The target was a methyltransferase domain-containing protein from Corynebacterium.

Target sequence: MPEHSHKGHRGSAPSAQEMEERYRATAQVWSGSPNATLVDYVSDLPAGTALDIGCGEGADAQWLHENGWQVLGIDFAPTAVARTRARGVPAEVATFDEFSHAPFDLVTVHYGSVRATAEEVALLEKLVAPGGTLLYVHHDMESEEIAMPEWLAENLTELTVQTLRRSPRHVASGAGAHHTSDVVLVAKRR

Starting minibinder sequence: MEFEELFEALKFRAQAAYGVELEEEFIEELKEFTREALEERLSPDDLEYDFSGFMFYWMFYKRKR

Structure prediction before any mutation:
């Protein structure tokens, strides 16, 4: 009852203006900062084109944009894409497996849903240009469905693993979080 | 920050950024997450990170039960 007691509903989807108002109303809750892993592993790379798969609210994509990258964000959620665009960063509603584009010098994935199949690995690898880099980060969790970084490192066919490393994380209490680290995969395409 | 204020913000982000439906079980889990985040006094950065982990668990582990 207290979580949403009343809202005006005229259509099925809120307007971009309505979504912006809702984001502003809750802005103080969120930091809006890029993932530390993005900053740590990308800062020394020469800027070029970048694809942020699952760009979310746009913090990582904005950081890339501000640091000289020609970035494109993609996300399945229209409201996430709208928020990323509001930061001044190009973004599209898409999933990477139905997305068609020339390859990028940098492809980043944080906490994504790439499936653990040879087909999705191949689709992901094709998005990385020759000489390009994949930064692939996920929670340190077991999954048979989702390509976790350690599994992905063993199943790459076109990219060569440069780094596979655990990093510490802050554990959420409550319903689900119980891992002590993330796993970071950096791979390069020759 | 009060429980209701944080809970409503998390609920909005779950729908807007992750596209989840507000099923009864999700709401119960989110209330629990909200309570724990307040007890731990998470900073905005820590909250954002921990919420990402919570949402992944919901979408890829708990949806199957």
């Amino acid at each position: 009852m207290p979580e949403h007691s009343h809202k005006g509903h005229r259509g099925s989807a809120p307007s971009a203006q309505e979504m912006e108002e809702r984001y502003r109303a809750t802005a103080q809750v969120w930091s809006g900062s890029p993932n530390a892993t993005l900053v740590d592993y990308v800062s020394d790379l020469p800027a070029g084109t970048a694809l942020d798969i699952g760009c979310g609210e746009g913090a990582d994509a904005q950081w890339l944009h501000e640091n000289g990258w020609q970035v494109l964000g993609i996300d399945f959620a229209p409201t996430a894409v709208a928020r990323t665009r509001a930061r001044g960063v190009p973004a599209e509603v898409a999933t990477f497996d139905e997305f068609s584009h020339a390859p990028f010098d940098l492809v980043t994935v944080h906490y994504g849903s790439v499936r653990a199949t040879a087909e999705e690995v191949a689709l992901l690898e094709k998005l990385v240009a020759p000489g390009g880099t994949l930064l692939y980060v996920h929670h340190d969790m077991e999954s048979e469905e989702i390509a976790m970084p350690e599994w992905l490192a063993e199943n790459l066919t076109e990219l060569t693993v440069q780094t596979l490393r655990r990093s510490p994380r802050h554990v959420a209490s409550g319903a689900g979080a119980h891992h002590t680290s993330d796993v970071v995969l950096v791979a390069k395409r020759r | 920050m009060e429980f209701e204020e944080l809970f409503e913000a998390l609920k909005f982000r779950a729908q807007a950024a992750y596209g989840v439906e507000l099923e009864e079980e999700f709401i119960e889990e989110l209330k629990e997450f909200t309570r724990e985040a307040l007890e731990e006094r998470l900073s905005p950065d820590d909250l954002e990170y921990d919420f990402s982990g919570f949402m992944f668990y919901w979408m890829f582990y708990k949806r199957k039960r």

All structures and binding outcomes described here were computed, and none was measured experimentally.

## Trial 1: Ala17→Lys

Ala17→Lys was examined in the starting design, which served as the first reference. Predicted binding was essentially unaffected, and the reference was retained. In the binder's first helix, Ala17 had only grazed target Asp75, Ala77 and Thr79. Despite its length, lysine merely brushed target Phe76.

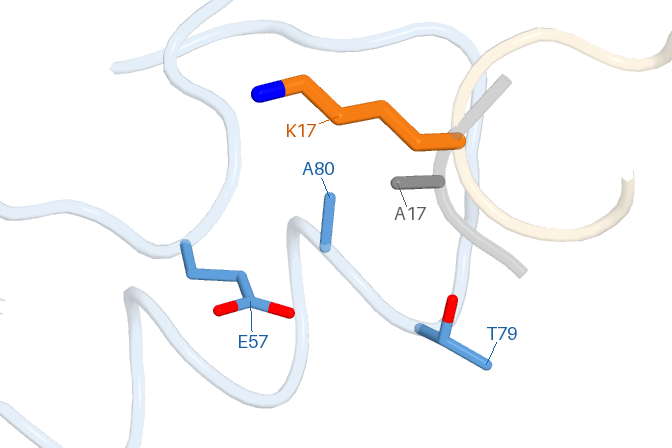
Ala17→Lys, with the old side chain in gray, the new one in orange, and target Glu57, Thr79 and Ala80 in blue. These views use one predicted model apiece and draw its polar contacts as dashes; a bond that most other predictions lack is treated as absent in the text.

## Trial 2: Glu48→Phe

Glu48→Phe had no appreciable effect on modelled binding and was not kept. The glutamate, in helix 3, had packed against target Trp30 and hydrogen-bonded to target Ser31, whereas phenylalanine simply rested against Ser31. The binder shifted, gaining a hydrogen bond to target Ser33 but losing contacts made by its own Phe12 and Gly53. These changes may have offset one another.

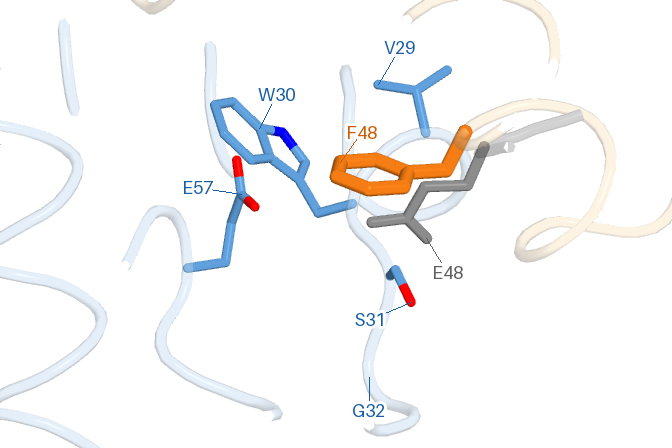
Glu48→Phe beside target Val29, Trp30 and Ser31.

## Trial 3: Phe7→Leu

With Phe7→Leu, predicted binding came out about equal to that of the reference, which remained in place. Neither side chain at this helix 1 position made a persistent contact with the target.

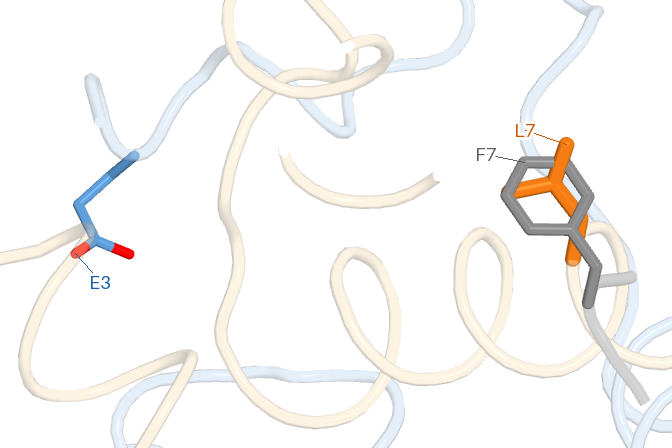
Phe7→Leu, shown with target Glu3.

## Trial 4: Tyr57→Met

With Tyr57→Met, the binder was predicted to hold the target just as firmly, and the substitution was set aside. The helix 3 tyrosine had lain against target Met141 and Ala177. Methionine preserved the Met141 contact, suggesting that an aromatic ring was not required there.

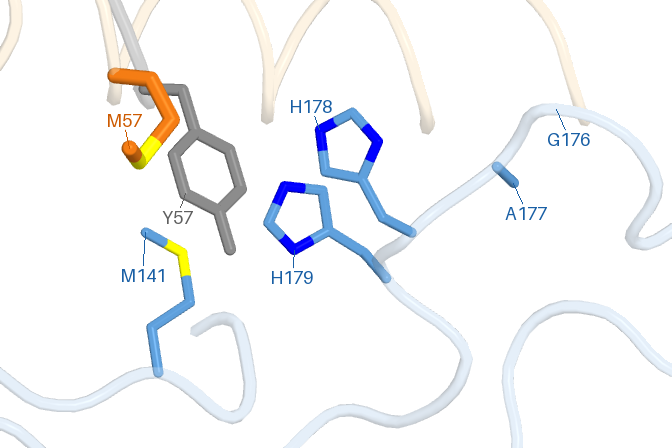
Tyr57→Met near target Met141 and Ala177.

## Trial 5: Arg13→Leu/Phe56→Thr

The Arg13→Leu/Phe56→Thr pair was neutral with respect to predicted affinity and was not adopted. In helix 1, leucine gave up the arginine's salt bridge to target Glu57, but kept contact with target Trp30 and added Thr26. In helix 3, threonine still touched target His138 and Met141, but lost the ring's contacts with His139, Ile146 and Met148. The binder also shifted, and new packing around target Thr26 may have compensated for the losses.

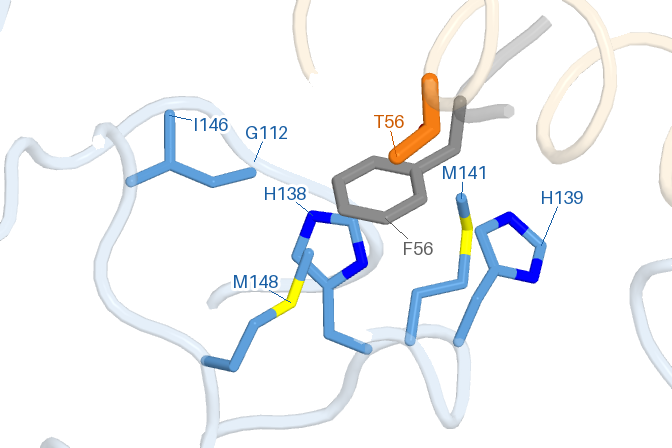
Phe56→Thr among target His138, His139, Met141, Ile146 and Met148.

## Trial 6: Tyr57→Lys

This trial examined Tyr57→Lys. Computed binding was little changed, so the reference stood. Like methionine before it, lysine retained the contact with target Met141 and lost that with Ala177. Its aliphatic stem probably supplied enough of the packing that the ring had provided.

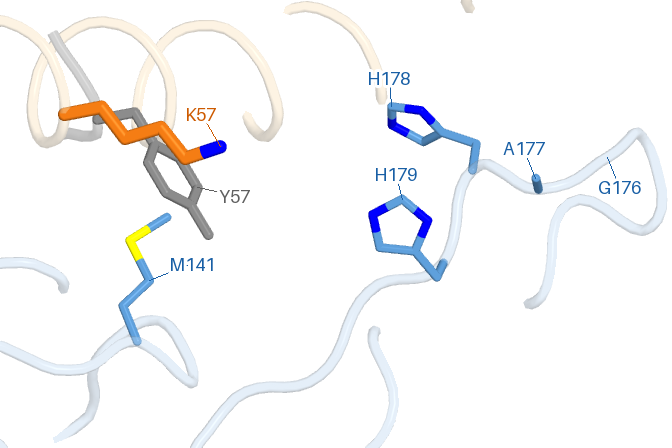
Tyr57→Lys near target Met141 and Ala177.

## Trial 7: Asp50→Leu/Ser52→Leu

Asp50→Leu/Ser52→Leu was unfavorable for predicted binding and was rejected. In helix 3 of the reference, Asp50 had hydrogen-bonded to the backbone of target Ala172, and Ser52 to target His139. The variant could not be placed reliably on the target, so its contacts were unknown. Leucine side chains cannot form such bonds and might have crowded the site, but the loss could not be assigned to either substitution alone.

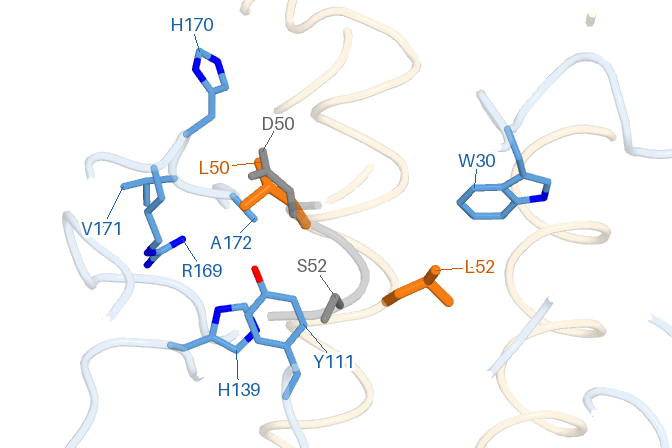
Asp50→Leu/Ser52→Leu laid onto the reference pose, with target Tyr111, His139, Val171 and Ala172.

## Trial 8: Leu10→Val

With Leu10→Val, predicted binding came out stronger than for the reference, and the variant became the new reference. Both residues packed from helix 1 against target Trp30, so the contacts alone did not explain the gain. The shorter side chain may have fitted more comfortably beside the bulky indole ring.

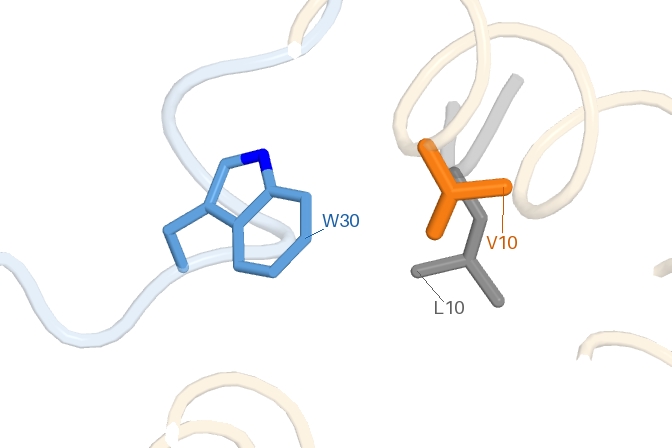
Leu10→Val beside target Trp30.

## Trial 9: Ala17→Met

With Ala17→Met, the binder was predicted to hold the target far more firmly, and Met17 joined Val10 in the reference. Alanine had scarcely reached the target, whereas methionine packed against target Glu57, Thr79 and Ala80. Elsewhere, binder Tyr49 gained contact with target Tyr111. A flexible, nonpolar side chain appeared to fill space that alanine had left empty. Length alone was probably insufficient, since the charged lysine had brought no benefit at this position.

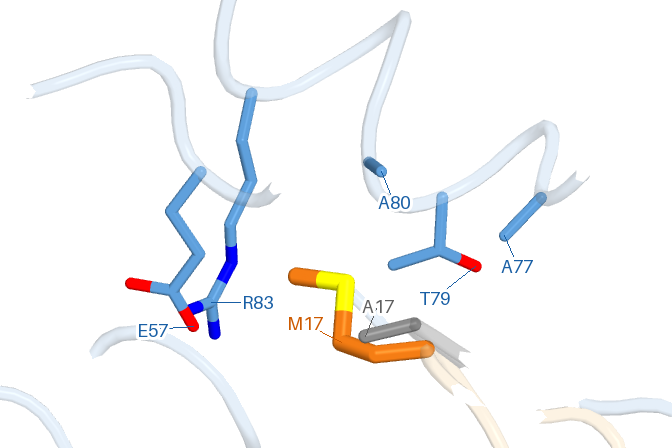
Ala17→Met among target Glu57, Thr79, Ala80 and Arg83.

## Trial 10: Val10→Phe

The Val10→Phe substitution reduced predicted affinity, and valine was retained. Phenylalanine still met target Trp30, but binder Leu47 lost its own contact with that residue. Together with the advantage of valine over leucine, this suggested that bulk at position 10 hindered packing around the tryptophan.

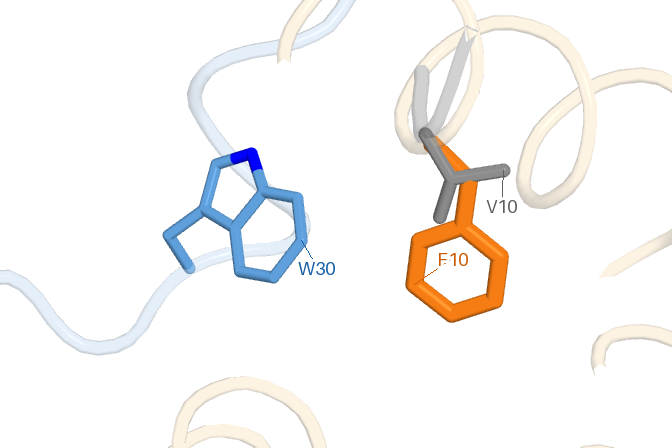
Val10→Phe beside target Trp30.

## Trial 11: Asp50→Ser/Tyr61→Val

Asp50→Ser and Tyr61→Val, both in helix 3, were examined together. Predicted binding was enhanced, and both entered the reference. Asp50 had by this stage only skimmed target Val171, and serine did the same. Tyr61 had packed against target Met141 and hydrogen-bonded to the backbone of target Glu142, whereas valine hardly reached either. Binder Tyr49, however, gained contact with target Val171. The smaller residues may have let the helix settle more favorably, although their own contacts did not account for the gain and neither substitution was tested alone.

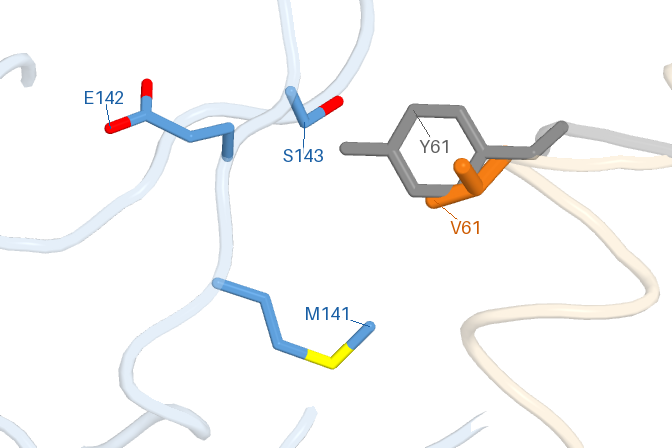
Tyr61→Val near target Met141, Glu142 and Ser143.

## Trial 12: Met17→Lys/Glu36→Tyr

Met17→Lys/Glu36→Tyr proved unfavorable for modelled binding and was discarded. Lysine replaced the methionine's packing against target Glu57, Thr79 and Ala80 with glancing contacts, and formed no salt bridge to Glu57. In helix 2, tyrosine still touched target Ala175, but lost the glutamate's hydrogen bond to that residue's backbone and its contact with target Gly174. Binder Tyr49 also parted from target Asp182. The earlier trials at position 17 made the removal of methionine a likely contributor, though Tyr36 could have shared responsibility.

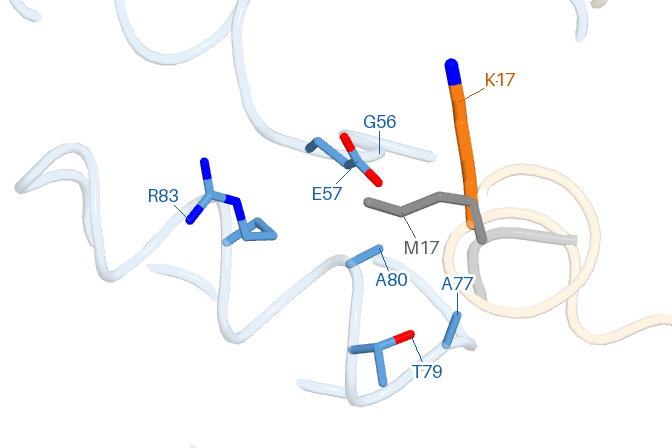
Met17→Lys among target Gly56, Glu57, Thr79 and Ala80.

## Trial 13: Phe12→Val/Phe51→Met

With Phe12→Val/Phe51→Met, computed binding came out level with the reference, and neither substitution was kept. In helix 1, valine maintained contact with target Arg22 and Tyr23 but not Met19, against which binder Gln15 now packed. In helix 3, methionine took over the ring's contact with target Trp30. Smaller nonpolar residues thus seemed adequate at both positions, at least in combination.

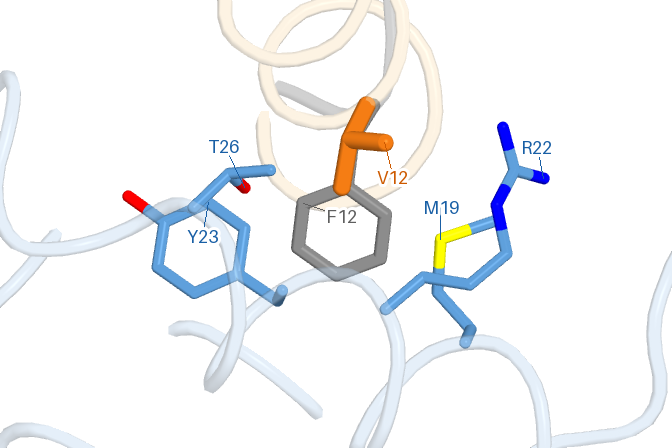
Phe12→Val facing target Met19, Arg22, Tyr23 and Thr26.

## Trial 14: Gln15→Glu/Phe56→Asn

With Gln15→Glu/Phe56→Asn, the modelled binder held the target about as firmly as before, leaving the reference unchanged. Glutamate converted a hydrogen bond between helix 1 and target Arg22 into a salt bridge. Asparagine lay against target His138, His139 and Met141, without the ring's reach to Ser143, Ile146 and Met148. The new charge pair may have balanced the lost packing, or both changes may have mattered little.

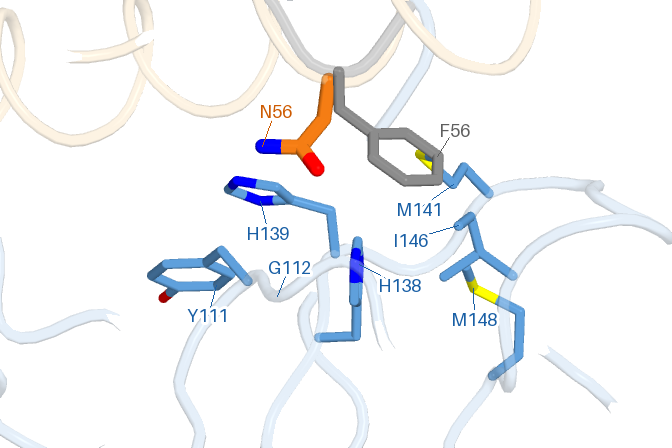
Phe56→Asn among target His138, His139, Met141, Ile146 and Met148.

## Trial 15: Glu21→Arg

The Glu21→Arg substitution was neutral with respect to predicted affinity and was not carried forward. The position lay in a binder loop where neither residue engaged the target consistently, which probably explained why reversing the charge made so little difference.

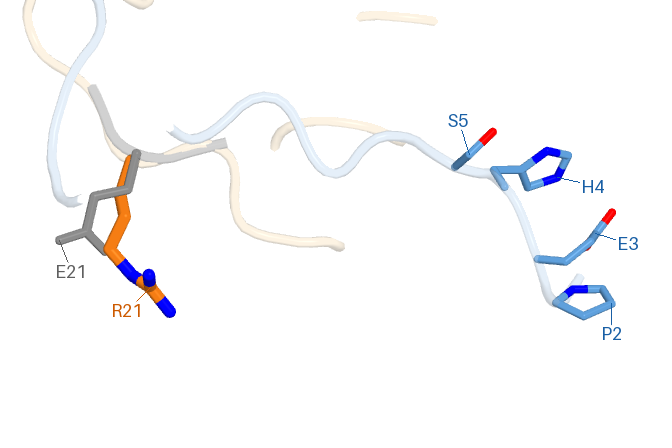
Glu21→Arg, shown with target Pro2, Glu3, His4 and Ser5.

## Trial 16: Val10→Leu/Gly53→Tyr

Here Val10→Leu/Gly53→Tyr was examined. Predicted binding was diminished, and the reference was retained. Leucine, like valine, contacted target Trp30. In helix 3, tyrosine preserved the glycine's backbone hydrogen bond to target His139 and added packing against target His139, Met141 and His179. Meanwhile, binder Phe56 exchanged target Ile146 and Met148 for Tyr111 and Gly112, and binder Ala9 lost contact with target Val29. Because leucine had already fared worse than valine at position 10, the decline did not establish that Tyr53 was itself harmful.

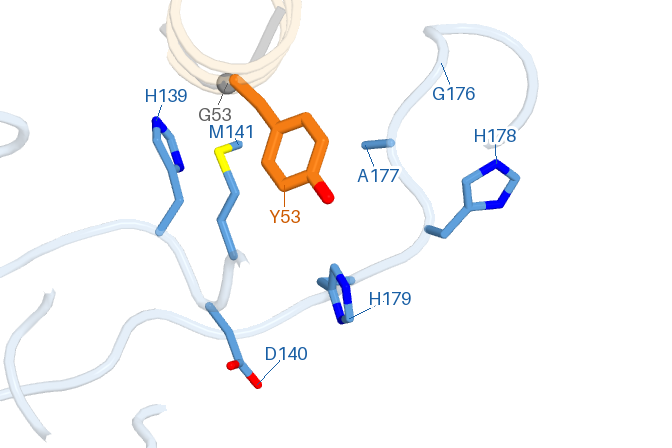
Gly53→Tyr near target His139, Met141 and His179.

## The best design and the preferences of the target

The best design was the reference established in trial 11. It carried Leu10→Val/Ala17→Met/Asp50→Ser/Tyr61→Val and was predicted to bind far more strongly than the starting design, with a confidently modelled interface.

Final sequence: MEFEELFEAVKFRAQAMYGVELEEEFIEELKEFTREALEERLSPDDLEYSFSGFMFYWMFVKRKR

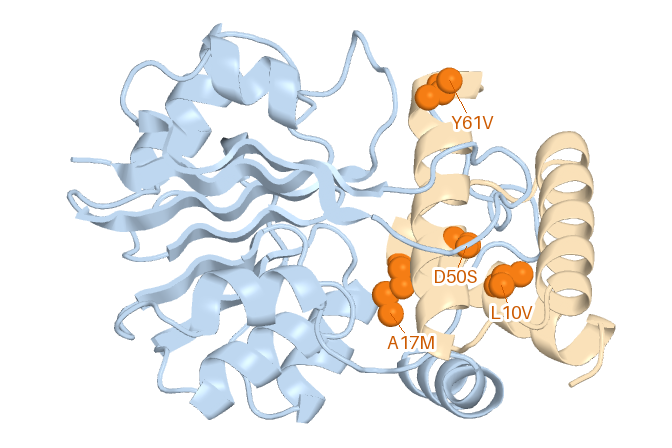
The final complex, with the target in pale blue, the binder in pale orange and the side chains that differ from the start as orange spheres.

In helix 1, the predictions favored nonpolar side chains matched to the available space. Binder position 17 did best with the long, uncharged methionine against target Glu57, Thr79 and Ala80. Position 10 did best with the compact valine against target Trp30, which binder Arg13, Leu47, Glu48 and Phe51 also surrounded.

In helix 3, binder Tyr49 lay among target Tyr111, His139, Arg169 and Val171 and hydrogen-bonded to target His179 and Asp182, although its importance was never tested by substitution. Binder Ser52 and the Gly53 backbone bonded to target His139, while Glu36 in helix 2 bonded to the backbone of target Ala175. Serine at binder position 50 and valine at 61 were favored as a pair. Positions 12, 13, 15, 48, 51, 56 and 57 contacted the target but accepted the alternatives tried, several only in paired substitutions, and changes at the noncontacting positions 7 and 21 offered nothing.

The predictions argued against bulk at binder position 10, alanine or lysine in place of Met17, and leucines at 50 and 52 together. Overall, they favored a binder that reached into the surface near target Thr79, packed around Trp30 without crowding it, and kept small polar residues near target His139 and Val171.